The target is D-dopachrome decarboxylase from the mussel Mytilus, and its partner here is a helical minibinder of 92 residues.

Target sequence: MQIRNVFLDCSDKRCKIICNIEKFNFQIMPRIFIHTSLKDTDLQDDFEDKVAQKISEVLEYPLELVYINVSTGNRMINNGRKTPMMFVDIESVNRFNEKVNGDYTKVFIPFFASLLSMPTNRIVVKYYDVKGSDFGVVRQAPEFKHAEYYLALKE

Starting binder: MPEMLEAAEAVLAEVIEKHGKKYPEELEMAKKILEKLKTTKPIKALNIQLQYVLMYLQYLMESDDPEEVKNLIKNLKKAVEVMEEIIKRMEQ

Computed backbone of the complex, before any changes:
């Protein structure tokens, strides 16, 4: 097949499949934004690494594509209380909807509670279903590095 | 995974047309693994590996830079080899 017309006319089956690759969105990794009243020194050194591995495992994303930003020391109040808490925003492509988000919550809240020794009712997770077209990125394919991680994943 | 596998096969066909003369062995490995996946239980690790494969194939379809193509083929081969090992362990 010549390239000249494949990306301009999506009338045939293969062209339509290729034009719809966006829903797999390999340029947009899951993005996790964590806001917490905990101080930086309250988090273990490998906190981001453990979160990234859990996200990769649960959402089934390549580990290298997981973006995490952690904001500590925030002034926070919820339910009239200023006791330690965490709010987690998770953006992902084609992973979140009303039928499955509850199942993710059953995994993520205990994970964070255990990792932080924080009561489960002080952790909130918000899910954002996003599209690859919402992001402007310069293409850069990651180096494949995590063979041992993927070989160790079960079922 | 059926939709992702279908996408990977479509992109691979384009990649073979563009790069198949220079990298016939590596692209044949990719073709064989995608065919094997049609009859393999879609476990989590294989779903993730297929995402790598589709990502590298998409970049190969779009690239004319010989050094970029060489590196993409190298990484594609690594991802396929991990898939082969995962499937081998599943069959034990």
């Amino acid at each position: 097949m010549q390239i000249r017309n494949v990306f301009l006319d999506c009338s045939d089956k293969r062209c339509k499949i290729i034009c719809n690759i966006e829903k797999f969105n390999f340029q947009i990794m899951p993005r996790i934004f964590i806001h917490t009243s905990l101080k930086d020194t309250d988090l273990q050194d490998d906190f981001e690494d453990k979160v990234a591995q859990k996200i990769s495992e649960v959402l089934e994303y390549p580990l290298e594509l997981v973006y995490i930003n952690v904001s500590t020391g925030n002034r926070m109040i919820n339910n009239g209380r200023k006791t330690p808490m965490m709010f987690v925003d998770i953006e992902s492509v084609n992973r979140f909807n009303e039928k499955v988000n509850g199942d993710y919550t059953k995994v993520f809240i205990p994970f964070f509670a255990s990792l932080l020794s924080m009561p489960t009712n002080r952790i909130v997770v918000k899910y954002y279903d996003v599209k690859g077209s919402d992001f402007g990125v310069v293409r850069q394919a990651p180096e494949f590095k995590h063979a041992e991680y993927y070989l160790a994943l079960k079922e | 995974m059926p939709e992702m596998l279908e996408a990977a096969e479509a992109v691979l066909a384009e990649v073979i047309e563009k790069h198949g003369k220079k990298y016939p062995e590596e692209l044949e490995m990719a073709k064989k693994i995608l065919e094997k996946l049609k009859t393999t239980k879609p476990i989590k690790a294989l779903n993730i590996q297929l995402q790598y494969v589709l990502m590298y194939l998409q970049y190969l379809m779009e690239s004319d830079d010989p050094e970029e193509v060489k590196n993409l083929i190298k990484n594609l081969k690594k991802a396929v080899e991990v898939m082969e090992e995962i499937i081998k362990r599943m069959e034990q």

The site combines a target helix running from K13 to F24, the stretch around target E60, Y61 and P62, and the target's C-terminal segment from R139 to E155. Binder helix 1 lies against the first, helix 4 against the last, and helix 3 reaches all three. All structures and binding outcomes described here come from a prediction model, and none has been measured.

Each mutant is built on the best design so far, the incumbent, and compared with it. The first is Y59->D, replacing a helix 3 tyrosine that rests against target R139 and A141. The calculation favors it, and it becomes the incumbent. The aspartate forms a salt bridge with target R139 and a hydrogen bond to the backbone of A141. A short carboxylate probably suits this spot because it can pair with the arginine and reach the nearby main chain at once.

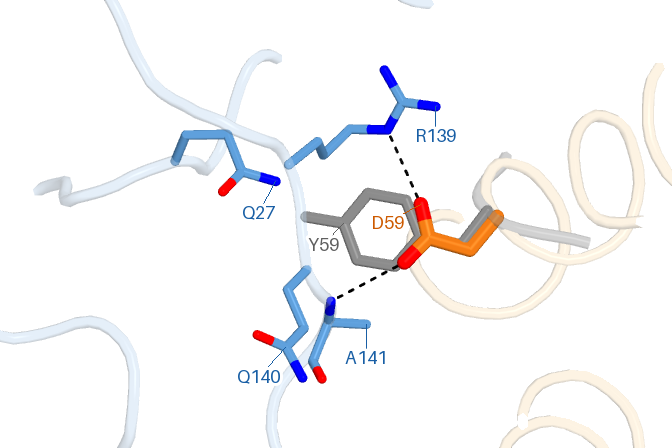
Y59->D, with the old side chain in gray, the new one in orange, and target Q27, R139, Q140 and A141 in blue. These views use one predicted model apiece and draw its polar contacts as dashes; the description keeps to bonds found in a majority of the models.

V11->K + D59->E lengthens that acid and puts a charge in place of a helix 1 valine touching target I17 and I21. The pair is predicted to be very harmful and is dropped. The binder can no longer be placed reliably, so there are no new contacts to read. A lysine against two isoleucines is a plausible cause, but the glutamate may also overshoot its partners.

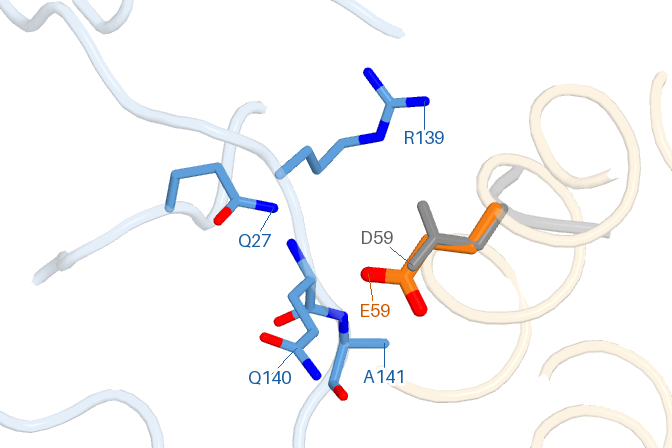
D59->E, laid onto the incumbent's pose beside target R139 and A141.

A45->S + E62->D alters both ends of helix 3, where A45 touches target L153 and E62 pairs with target R139. This mutant is predicted to be helpful, and both substitutions are carried forward. S45 hydrogen bonds to target E155 through both backbone and side chain, while D62 keeps the salt bridge. The added polar contacts with the target's tail may explain the gain, though neither substitution is tested alone.

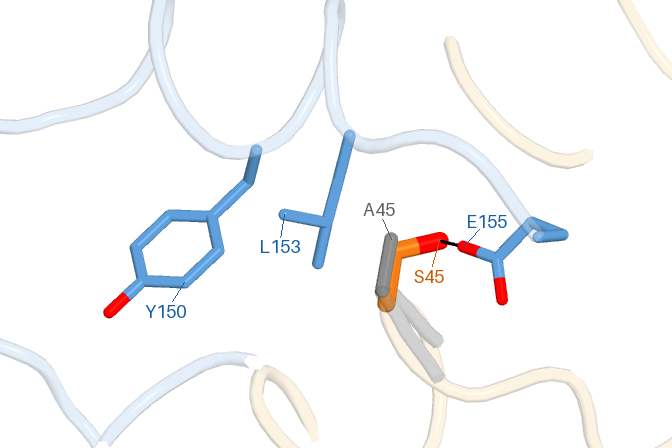
A45->S, with target Y150, L153 and E155.

In I43->L + D59->F, the loop isoleucine being replaced lies against target E155, and the aspartate holds target R139 and A141. The calculation disfavors the combination. L43 keeps its predecessor's contact, and F59 lies along target R139, Q140 and A141 without either polar bond. Losing those bonds seems a likelier cost than the conservative loop change.

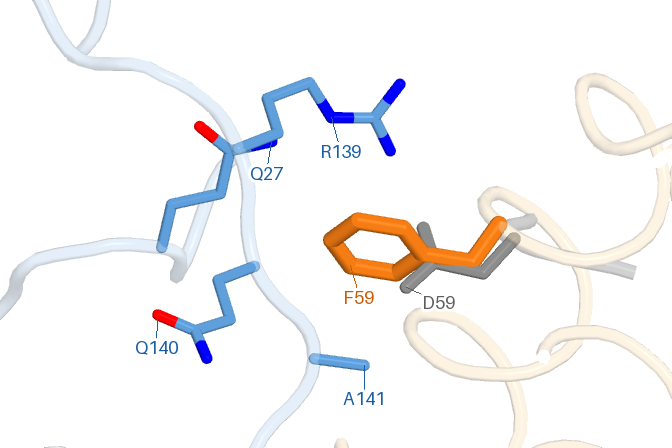
D59->F, with target R139, Q140 and A141.

D59->Y + E85->I returns tyrosine to the position facing target R139 and replaces a helix 4 glutamate that leans on target L151. The predicted effect is harmful, so the incumbent stays. Y59 finds a hydrogen bond to target Q27, and I85 still meets target L151, now joined by binder I86. These apparently fail to repay the lost salt bridge, in keeping with the earlier direct comparison of tyrosine and aspartate.

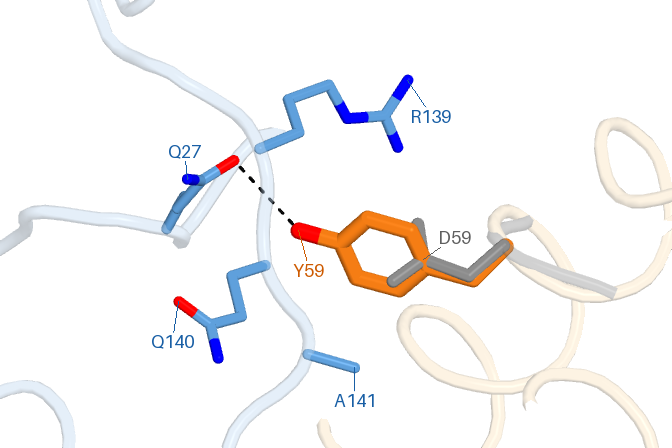
D59->Y, with target Q27, R139 and A141.

K18->Y + K78->L replaces two lysines: K18 in helix 1 has no lasting contact with the target, and K78 in helix 4 lies against target F144. The calculation is about indifferent, and neither is kept. Y18 hydrogen bonds to target R14 and L78 still covers target F144, but binder E6 and A10 lose contacts with the target helix. Gains and losses may simply cancel.

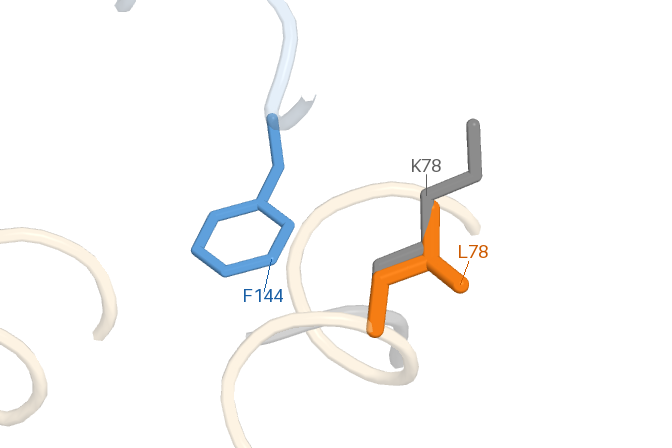
K78->L, next to target F144.

E3->L removes a helix 1 glutamate that forms a salt bridge with target K23 and touches F24. It is predicted to be harmless but no improvement, and is not adopted. The leucine retains the contact with target F24, which suggests that the salt bridge at this edge of the interface contributes little.

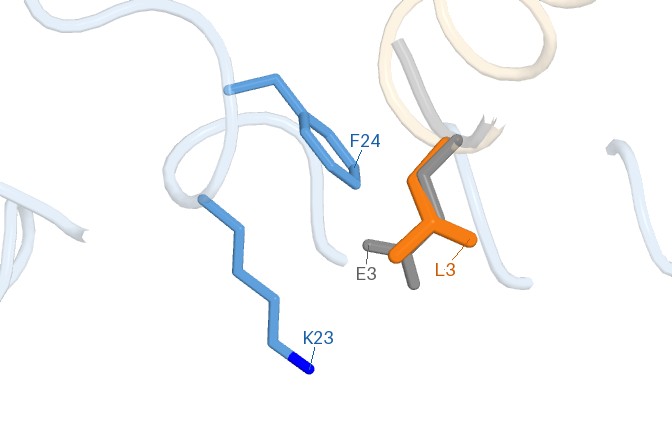
E3->L, with target K23 and F24.

K44->P + R89->Y changes a lysine at the start of helix 3, which contacts target E57 and E60 and makes a backbone hydrogen bond to E155, along with a helix 4 arginine touching target L151. The calculation strongly disfavors this mutant, and no dependable complex emerges. Proline removes a positive charge from an acidic neighborhood and has no backbone NH to donate, so it is the natural suspect, although the tyrosine cannot be cleared.

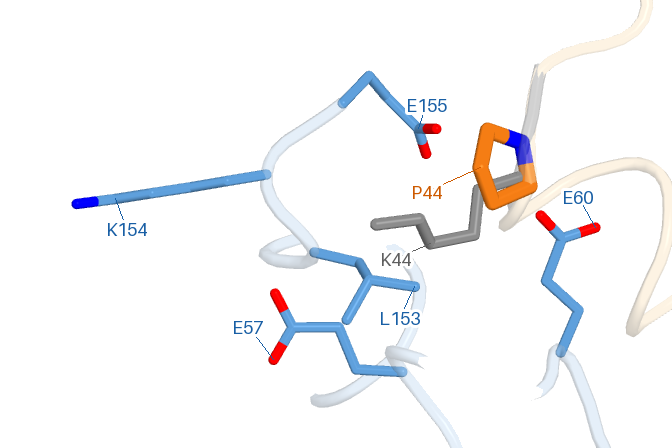
K44->P, laid onto the incumbent's pose near target E57, E60 and E155.

A13->E + I48->S affects a helix 1 alanine against target R14 and a helix 3 isoleucine nestled among target E60, Y61, P62 and Y150. The predicted harm is large, and the incumbent stands. S48 reaches only target Y150, and E13 merely grazes target K13. Serine probably leaves a largely hydrophobic recess underfilled, though the glutamate may share the blame.

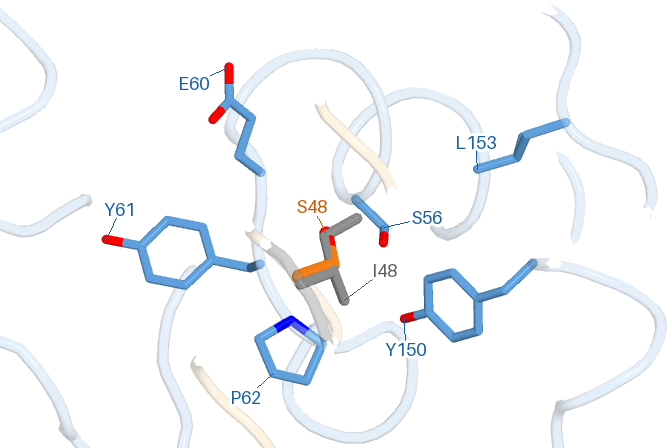
I48->S, with target E60, Y61, P62 and Y150.

Q49->L + D62->E replaces a helix 3 glutamine lying against target F144 and Y150, and restores glutamate where D62 pairs with target R139. This mutant is favored by the calculation and takes over as the incumbent. L49 touches the same aromatic rings, while E62 has no persistent target partner. Since the design improves despite losing a salt bridge, the better match of leucine to a nonpolar surface is the likely explanation, but it is not isolated.

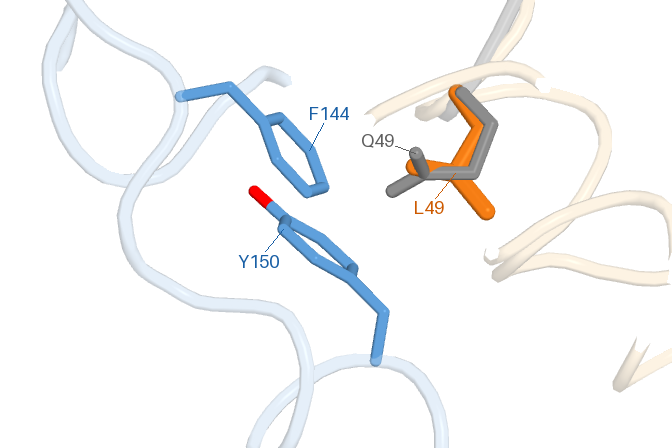
Q49->L, with target F144 and Y150.

D59->Y + M61->N exchanges the aspartate bonded to target R139 and A141, together with a helix 3 methionine touching target I17. The result is disfavored and set aside. Y59 again trades the salt bridge for a hydrogen bond to target Q27, and N61 makes no stable contact. Binder E68 picks up a salt bridge with target R139, so it seems that pairing the arginine from elsewhere does not make up for these losses.

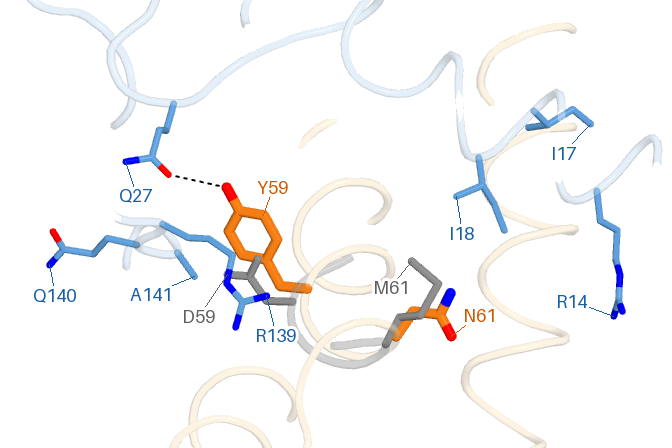
D59->Y + M61->N, with target I17, Q27, R139 and A141.

E14->W + M61->Q changes two residues touching target I17, of which E14, in helix 1, also forms a salt bridge with target K13. The prediction is essentially neutral, and the incumbent is retained. W14 only brushes target R14, and Q61 has no regular partner. That these contacts can go at so little cost suggests both positions are peripheral, and points to position 59 as the main problem in the preceding mutant.

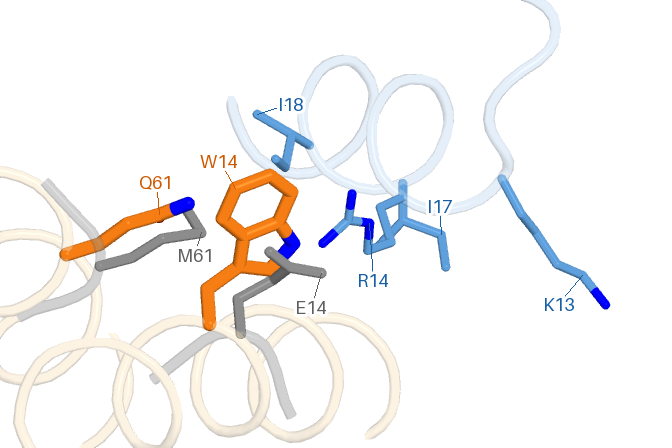
E14->W + M61->Q, with target K13, R14, I17 and I18.

M55->D puts an acid in the middle of helix 3, where methionine sits against target P62, L65 and P142. It is predicted to be harmful. The aspartate gains a salt bridge and a backbone hydrogen bond with target R139 but gives up the nonpolar contacts, and binder Y56 no longer lies against target F144. Covering the prolines and leucine appears to be worth more than another charge pair with the arginine.

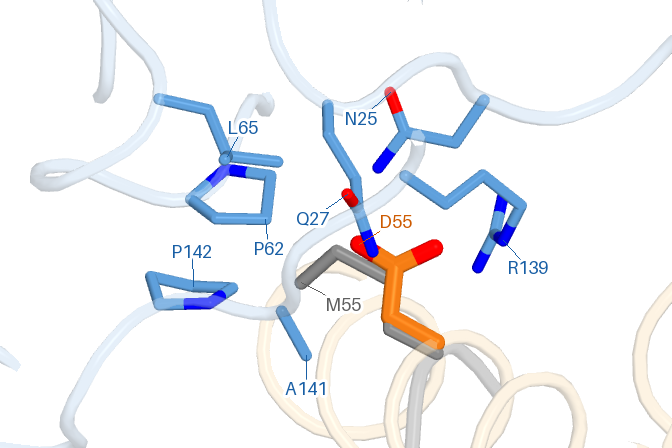
M55->D, with target P62, L65, R139 and P142.

N75->Q lengthens a helix 4 amide that touches target E143 and F144 and hydrogen bonds to the latter's backbone. The calculation sees little difference, so asparagine stays. Glutamine preserves the hydrogen bond and the contact with target E143, suggesting there is room for either length.

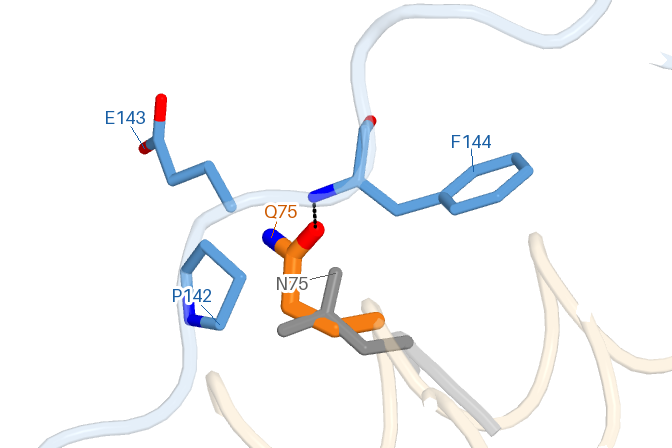
N75->Q, with target P142, E143 and F144.

E85->F places an aromatic ring where the helix 4 glutamate meets target L151. It comes out as harmless in the prediction, with no advantage that would carry it forward. F85 and binder I86 both touch target L151, and binder R89 hydrogen bonds to that residue's backbone. The contacts do not explain why these additions bring no gain.

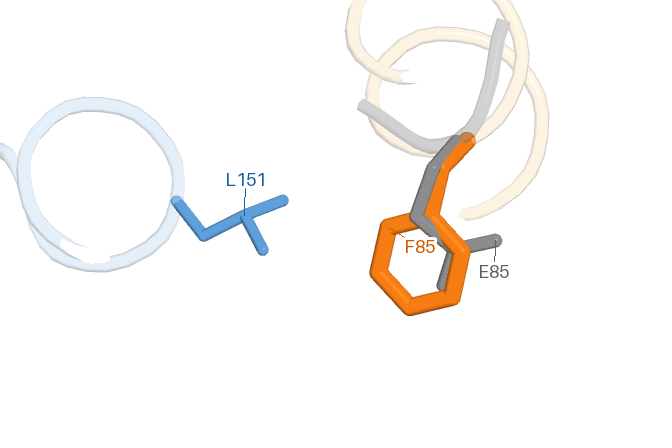
E85->F, next to target L151.

Y52->F removes the hydroxyl from a helix 3 tyrosine that sits among target P62, E64, F144 and Y150 and hydrogen bonds to E64 and Y150. The calculation neither favors nor disfavors it appreciably, and tyrosine remains. Phenylalanine loses the hydrogen bonds but keeps the same neighbors, so the ring probably does most of the work.

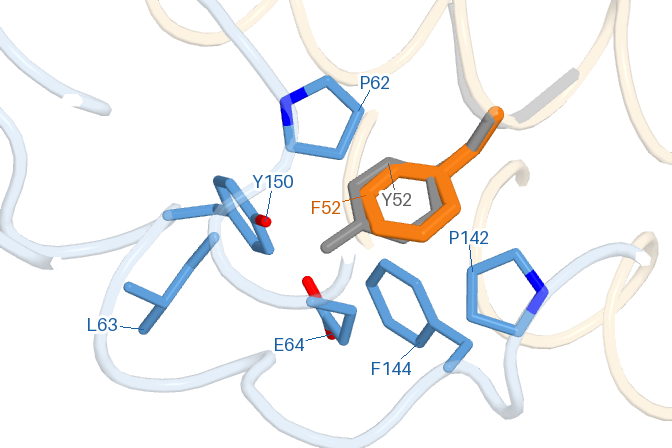
Y52->F, with target P62, E64, F144 and Y150.

The best design overall is the incumbent produced by Q49->L + D62->E. With position 62 back at glutamate, it differs from the start by A45->S + Q49->L + Y59->D. The calculation favors it over the start by a wide margin, and its interface is predicted with confidence.

Final binder: MPEMLEAAEAVLAEVIEKHGKKYPEELEMAKKILEKLKTTKPIKSLNILLQYVLMYLQDLMESDDPEEVKNLIKNLKKAVEVMEEIIKRMEQ

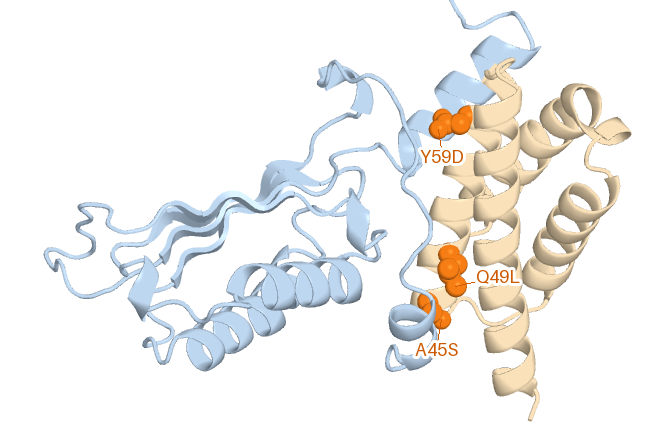
The final complex, with the target in pale blue, the binder in pale orange, and side chains that differ from the start as orange spheres.

What the predictions favor against this target is a mostly nonpolar face on helix 3, bordered by well-placed polar groups. Binder I48, L49, Y52 and M55 together cover target P62, L65, P142, F144 and Y150. Sizeable hydrophobic side chains appear to suit positions 48, 49 and 55, and an aromatic ring, with or without its hydroxyl, suits 52. At binder position 59 the preference is for aspartate, which engages target R139 and the backbone of A141. Binder N47, Q51 and Y56 add hydrogen bonds but are never varied. Serine at 45 arrives in a favored pair, although its bonds to target E155 do not persist in the final model.

Binder positions 3, 14, 18, 61, 75, 78 and 85 each accept a substitution with little predicted effect, and extra contacts there do not assure a gain. The calculation argues against an aromatic residue at 59 and against aspartate at 55. Lysine at 11, glutamate at 59, proline at 44, tyrosine at 89, glutamate at 13 and serine at 48 all occur only in strongly disfavored pairs, so their individual costs are unknown. On chemical grounds, the cautious choices for the binder are to keep 11 nonpolar, keep proline out of 44 and preserve the bulk of 48.